Nanobody edits against a VapC family ribonuclease

The target was a VapC toxin family PIN domain ribonuclease from Alphaproteobacteria, possibly one domain of a longer protein. The site was a mostly helical surface bearing acidic, basic, polar and aromatic side chains.

Target sequence: MVVVDTSVLIDYFRAVDTKETALLDTFIDADVEVLIGDLVLMELLQGVRTEQQAQSVLQELSVYRTITIAGPDCAIQAAQHYRQLRGIGITPRKSIDTLIATRCILDEIPLLFSDRDFEPFVNHLGLVSAAIS

Starting nanobody (VHH) sequence: QVQLVESGGGLVQAGGTLKLSCAASGSIGRIAIMAWYRQAPGKQRELVASIRSKRRIRYADSVKGRFTISKDNAENTLYLRMNSLKPEDTAVYYCKARILRDDDFYDYWGQGTQVTVSS

Predicted starting complex, target first:
Amino acid sequence: MVVVDTSVLIDYFRAVDTKETALLDTFIDADVEVLIGDLVLMELLQGVRTEQQAQSVLQELSVYRTITIAGPDCAIQAAQHYRQLRGIGITPRKSIDTLIATRCILDEIPLLFSDRDFEPFVNHLGLVSAAIS
Amino acid sequence: QVQLVESGGGLVQAGGTLKLSCAASGSIGRIAIMAWYRQAPGKQRELVASIRSKRRIRYADSVKGRFTISKDNAENTLYLRMNSLKPEDTAVYYCKARILRDDDFYDYWGQGTQVTVSS
Repeated sequence: MVVVDTSVLIDYFRAVDTKETALLDTFIDADVEVLIGDLVLMELLQGVRTEQQAQSVLQELSVYRTITIAGPDCAIQAAQHYRQLRGIGITPRKSIDTLIATRCILDEIPLLFSDRDFEPFVNHLGLVSAAIS
Repeated sequence: QVQLVESGGGLVQAGGTLKLSCAASGSIGRIAIMAWYRQAPGKQRELVASIRSKRRIRYADSVKGRFTISKDNAENTLYLRMNSLKPEDTAVYYCKARILRDDDFYDYWGQGTQVTVSS
């Protein structure tokens, strides 16, 4: 199974050809379970302008299982991950990215992402990139 | 500002073949995705097939190997060839087009065409 990050899903909805959108098609063709984080869903819905667009996103994603990203266990570990990266000179730009990466680390699920802000979590904290695994 | 008109539905016996058409007109702009959906009575609308590019075609598992989606780019017409039809394929079939404008997307739907497969 694989969690898909917001930027990949945006590109996918817009039919943008990227390495990551091609990989997503490959995973779907191989019957790999695609998971949608609740915070990823929030970011997608924040990015649309109309209720019609929001309903289109919800309808298209309805075939995928939604998972809970946050929670006390994830919040505590995400804060620790933030301090670990700060300790080596890296400041994560978004708390939501830290939560997403931490959930994937805790649950041992690969993340499909295109945003380079996830790379420190791969390099230092054990996040598995779905593009490499 | 985009109109989608489906045609080609009807009554057919199980095992039969139908070809659906969806003609797109109006301020089409850049079409990113075209798709067929269906809705059976009492069920939610479901994806049947989509085409994102010449090589990015997707089918629902229930229709794989029996249905073929294609697009004529010159005519902006989407097709669905349905072979080996089953009673469970009975539904209203809808065409959808996703159009890109100003870094945003807009989804347009047709009115639907009825497909009825008798046993």

Numbering runs sequentially along each chain, without an antibody scheme. All structures and changes in binding were computed by a model that scored predicted interfaces, and none was measured.

At the start, the binder's CDR2 arginines faced target Y12, I28 and the acids D17, D25 and D29. Its CDR3 lay against target F13, R14, R49, Q53, S56 and E60.

1. The edit L100V shortened a CDR3 leucine that rested on target R14. Predicted affinity was essentially unchanged, and the starting design stayed. Valine still lay against R14, while binder R30 gained a hydrogen bond to that residue's backbone. A smaller aliphatic side chain apparently sufficed for this contact.

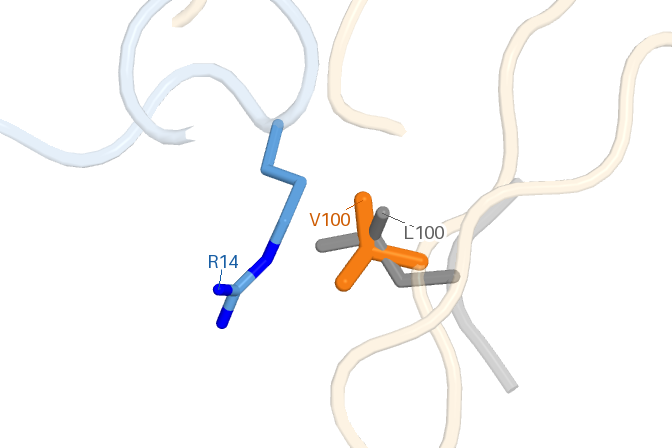
L100V beside target R14, with the old side chain in gray, the new one in orange and target residues in blue. Here and below, any dashes link polar atoms that lie close in one sampled model; the text follows the consensus of the predictions, so the two can differ.

2. Y106E put an acid in place of a CDR3 tyrosine that grazed target R49 and Q53. The variant came out level in the prediction and was not kept. Glutamate found no steady partner, although binder D103 gained a salt bridge to target R49. The tyrosine had probably contributed little in this design.

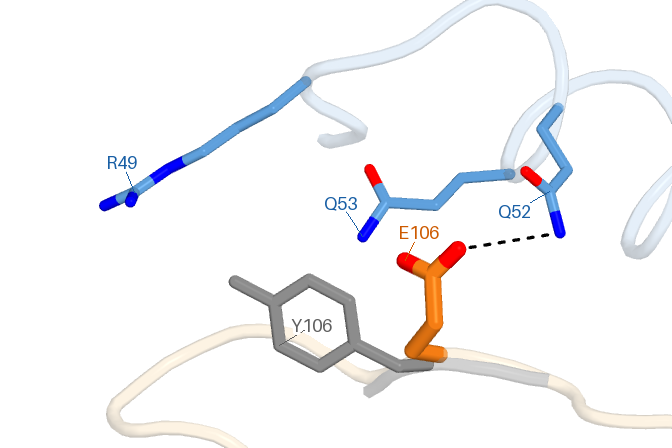
Y106E with target R49, Q52 and Q53.

3. R52H and R58N replaced two CDR2 arginines. R52 had lain against target Y12 and hydrogen-bonded to its backbone, while R58 had formed salt bridges with target D25 and D29 and touched I28. This variant was a poorer predicted binder and was dropped. Both new residues only skimmed the target. Losing reach and positive charge beside an acidic patch was the likely cause, though neither edit was tested alone.

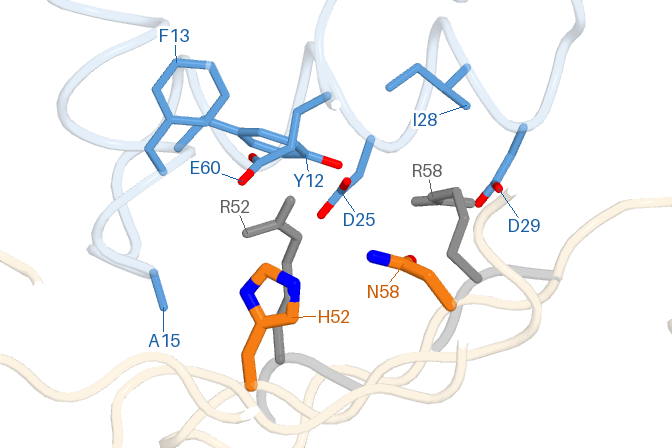
R52H and R58N near target Y12, D25, I28 and D29.

4. F105W enlarged a CDR3 aromatic residue whose only steady contact was a backbone hydrogen bond to target Q53. Predicted affinity rose, making this the best design so far. Tryptophan kept the bond and settled against target R14, Q53, S56 and V57, and binder K96 gained a salt bridge to target E60. The broader indole ring probably covered surface that phenylalanine could not span.

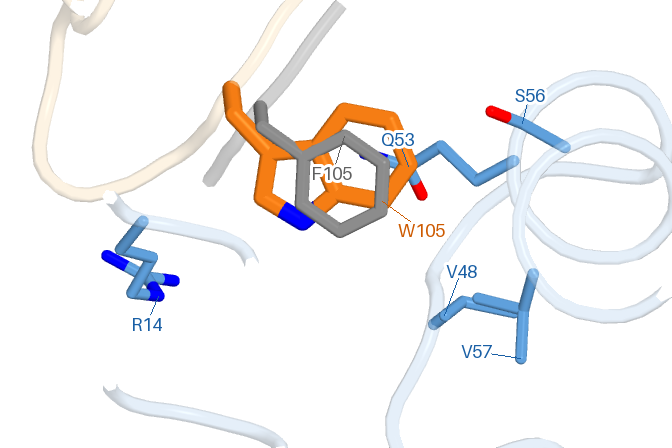
F105W among target R14, V48, Q53, S56 and V57.

5. R58K and R98K exchanged two arginines for lysines. R58 had engaged target D25, I28 and D29; R98, in CDR3, had paired with target E60 and hydrogen-bonded to S56 and the F13 backbone. The variant came out far behind in the prediction and was discarded. It could not be placed reliably on the target, so no contacts explained the loss. Since charge was conserved, arginine's reach or multiple hydrogen-bond donors may have mattered at either position.

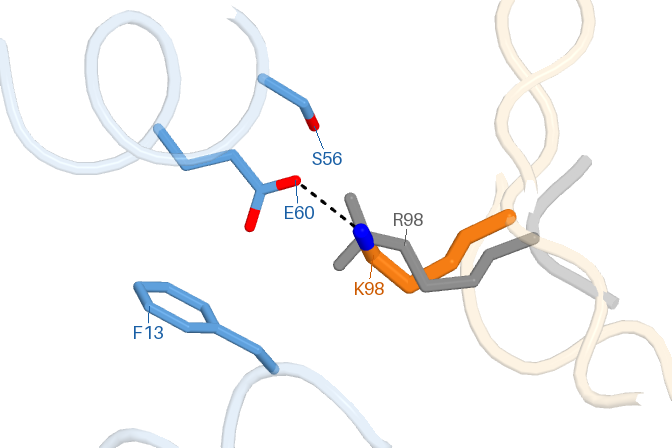
R98K with target F13, S56 and E60.

6. R58K was paired with W105F, altering the arginine at target D25, I28 and D29 and the tryptophan spanning target R14, Q53, S56 and V57. The combination was inferior by the score and was not kept. Lysine only brushed the acidic patch, and phenylalanine retained just the backbone bond to Q53. Both positions lost contacts, so either could have been responsible.

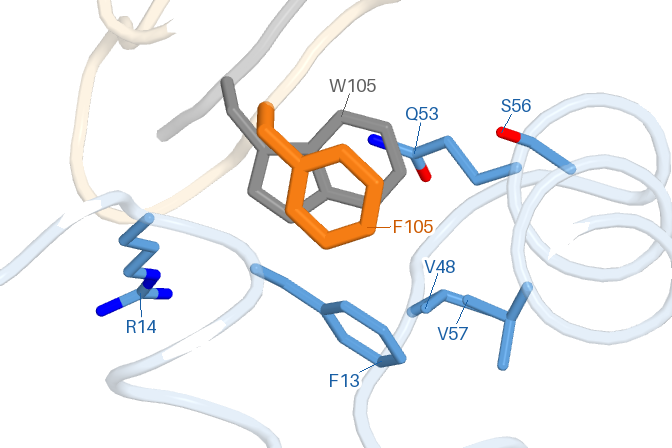
W105F with target F13, R14, Q53, S56 and V57.

7. R56W replaced a CDR2 arginine salt-bridged to target D25, and L100I reshaped the leucine on target R14. Together they were predicted to stabilize the complex, and both joined W105 in the best design so far. W56 hydrogen-bonded to target D25 and lay across D25, T26 and D29, while I100 stayed on R14. Binder W105 also reached target F13, and binder Y106 reached target R49. The indole plausibly added coverage while still donating a bond to the acid, but its share was not isolated.

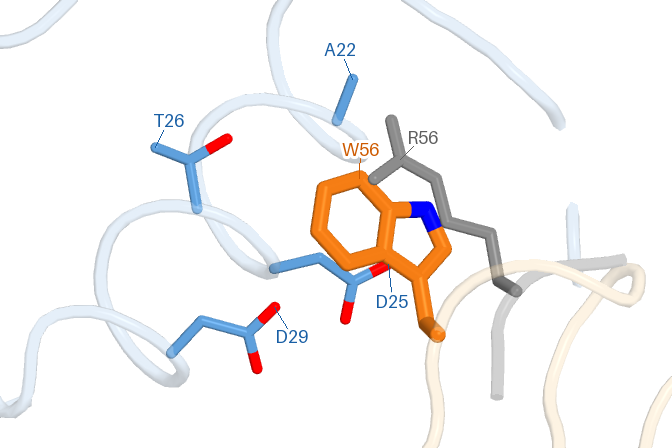
R56W beside target A22, D25, T26 and D29.

8. A32P changed a CDR1 alanine in faint contact with target A15, and D103L changed a CDR3 aspartate whose backbone bonded to target R14. Predicted affinity fell steeply, and the pair was set aside. The modelled placement was too uncertain to yield contacts. Proline may have distorted CDR1, or leucine may have disfavored the CDR3 conformation, but both ideas remained conjecture.

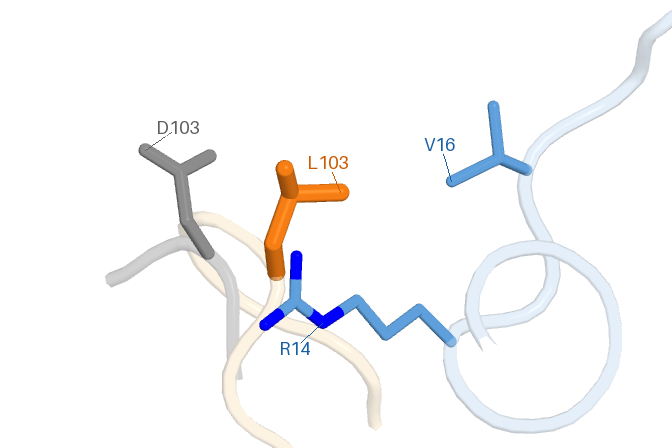
D103L near target R14 and V16, with the variant laid onto the earlier design's pose.

9. R58K came with I100L. In the best design so far, R58 hydrogen-bonded to target Y12 and leaned on I28, while I100 rested on target R14. The result was a much poorer predicted binder and was dropped. Lysine kept only a glancing contact with I28; leucine still touched R14, but binder W105 lost target F13. Because leucine had served at position 100 earlier, R58K seemed the likelier cause, without being proven so.

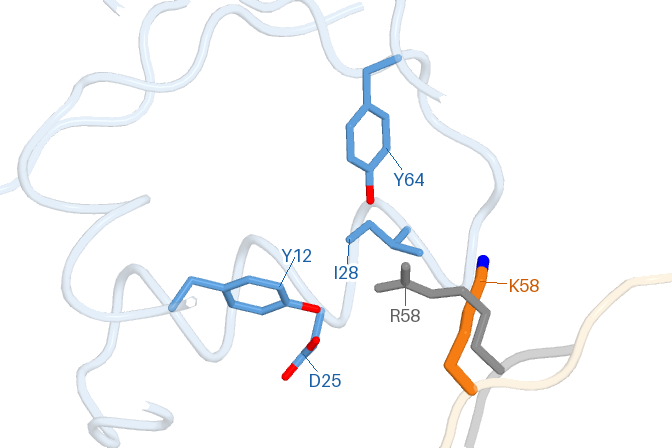
R58K with target Y12, D25, I28 and Y64.

10. R101W replaced a CDR3 arginine that had no lasting contact with the target. The score hardly moved, and the edit was not carried forward. Tryptophan found no partner either, although binder S53 gained a hydrogen bond to target D17. Position 101 probably pointed away from the interface.

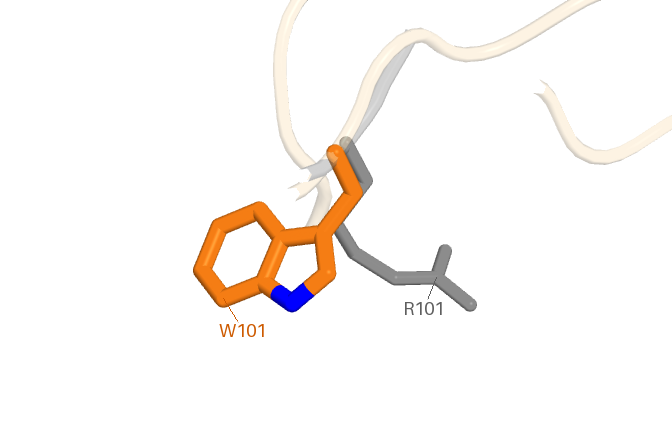
R101W, with no target residue close enough to draw.

11. R98K and W105F both fell in CDR3. R98 had touched target F13 and paired with E60, and W105 had covered target F13, R14, Q53, S56 and V57. The edits were predicted to destabilize the complex greatly and were discarded. Lysine kept the salt bridge but lost F13, phenylalanine held only Q53, and binder Y106 came off target R49. Preserving charge and aromatic character was apparently insufficient when so much packing disappeared.

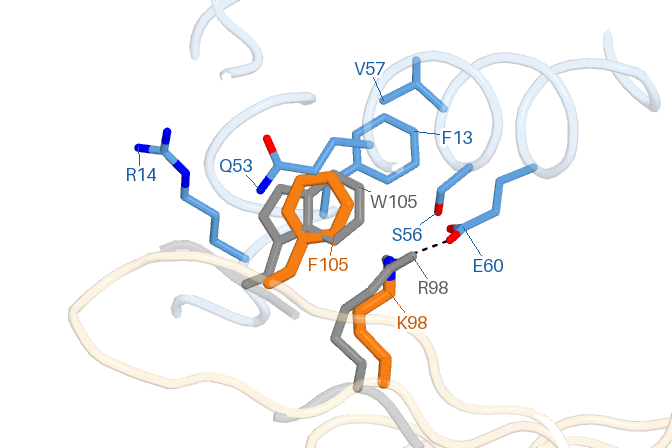
W105F and R98K with target F13, R14, Q53, S56, V57 and E60.

12. K54N replaced a CDR2 lysine with no steady target contact, and D103A trimmed the aspartate whose backbone bonded to target R14. This variant came out ahead in the prediction and became the best design so far. N54 remained without a partner, and A103 only grazed R14. The contacts did not explain the gain, and neither edit could be credited separately.

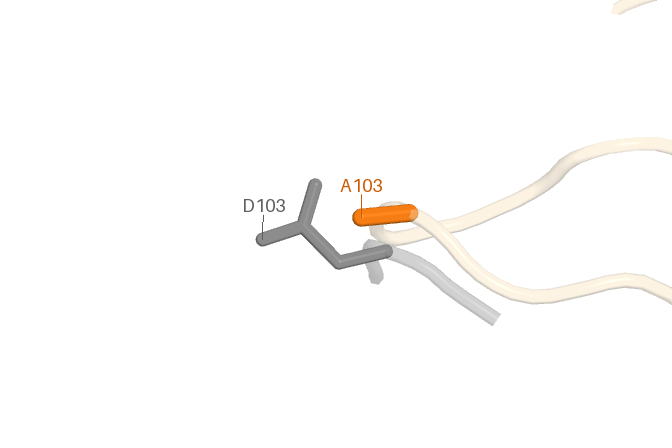
D103A, with no target residue near enough to be shown.

13. R52N and W56I altered CDR2, where R52 had engaged target Y12 and formed a salt bridge with D25, and W56 had covered target D25, T26 and D29. Predicted affinity fell, so neither edit was kept. N52 hydrogen-bonded to Y12 and D25, and I56 sat against D25, I28 and D29. These contacts probably failed to make up for arginine's charge, the indole's breadth and hydrogen bond, or both.

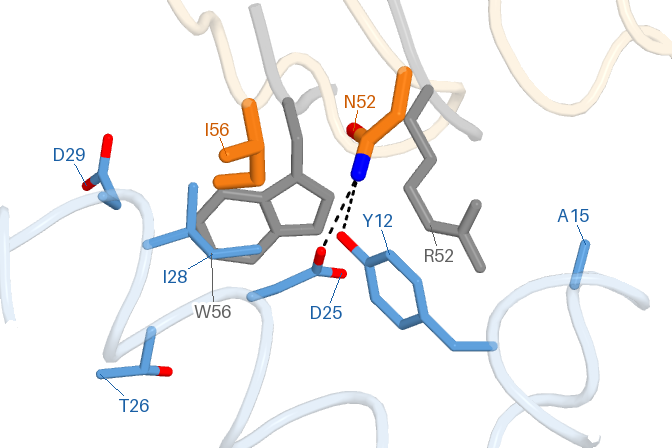
R52N and W56I near target Y12, D25, T26, I28 and D29.

14. I100Y enlarged the CDR3 residue lying on target R14 and A15, while D107T replaced an aspartate that hydrogen-bonded to target S56 but sat near the like charge of E60. The variant was far inferior by the score and was dropped. No dependable arrangement of the complex emerged. Tyrosine may have been too bulky for a place that accepted aliphatic residues, or the aspartate's bond may have outweighed its repulsion.

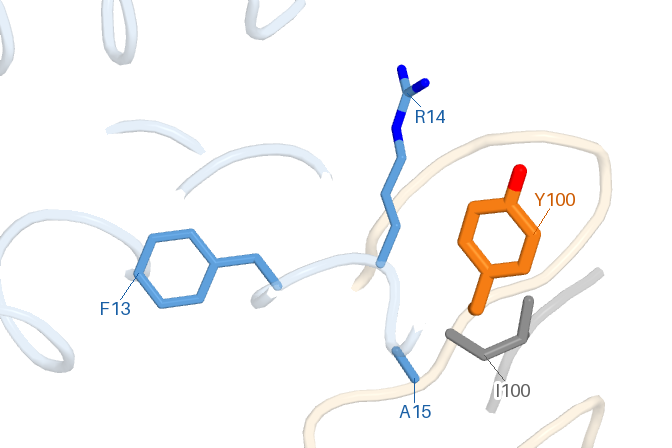
I100Y with target F13, R14 and A15.

15. A32N changed the CDR1 alanine that brushed target A15, and D104P replaced a CDR3 aspartate that formed a salt bridge with target R49 and a hydrogen bond with Q53. The pair came out far behind in the prediction and was not kept. N32 bonded to the backbone of target R14, and P104 contacted target R14 and V48. However, position 104 lost its former partners, and binder W56 came off target T26 and D29. The lost charge pair and a shifted fit plausibly outweighed the new contacts.

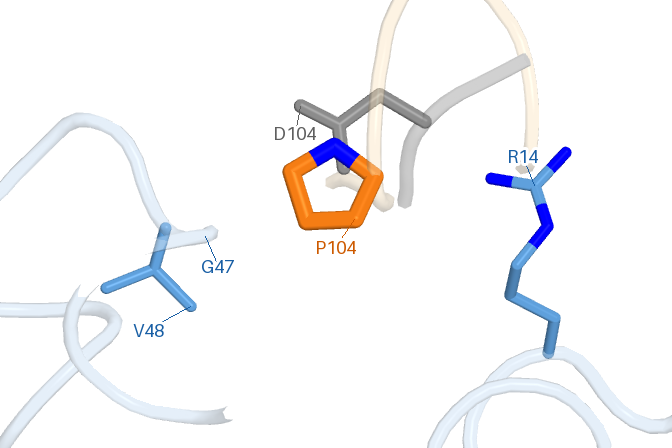
D104P near target R14, G47 and V48, with the old binder laid onto the new pose.

The best design overall was variant 12, carrying K54N, R56W, L100I, D103A and F105W. It was a far better predicted binder than the start, and its interface was modelled with confidence.

Final sequence: QVQLVESGGGLVQAGGTLKLSCAASGSIGRIAIMAWYRQAPGKQRELVASIRSNRWIRYADSVKGRFTISKDNAENTLYLRMNSLKPEDTAVYYCKARIIRDADWYDYWGQGTQVTVSS

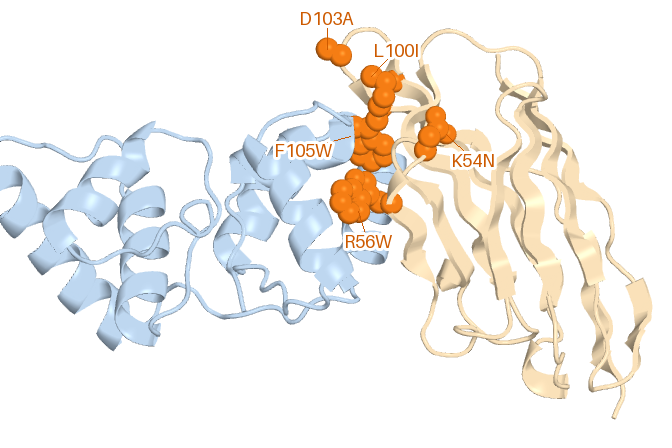
The final complex, with the target in pale blue, the binder in pale orange and side chains that differ from the start as orange spheres.

The predictions favored a binder that combined broad aromatic packing with charge pairing on two patches. Against target Y12 and the acidic stretch from D25 to D29, they favored arginines at binder positions 52 and 58, with tryptophan at 56. In CDR3, the clearest preference, isolated by a single edit, was for tryptophan at 105, which finally covered target F13, R14, Q53, S56 and V57. Around it, the favored design had an aliphatic residue at 100 on target R14, aspartate at 104 facing target R49, and K96 and R98 paired with target E60.

Binder positions 101 and 106 each tolerated a very different side chain, and N54 with A103 was favored for unclear reasons. The predictions disfavored variants that replaced arginine at 52, 58 or 98, even with lysine at the latter two, shrank either interface tryptophan, put proline at 32 or 104, or combined Y100 with T107. All of these cautions came from paired edits, so they applied more firmly to the combinations than to any one residue.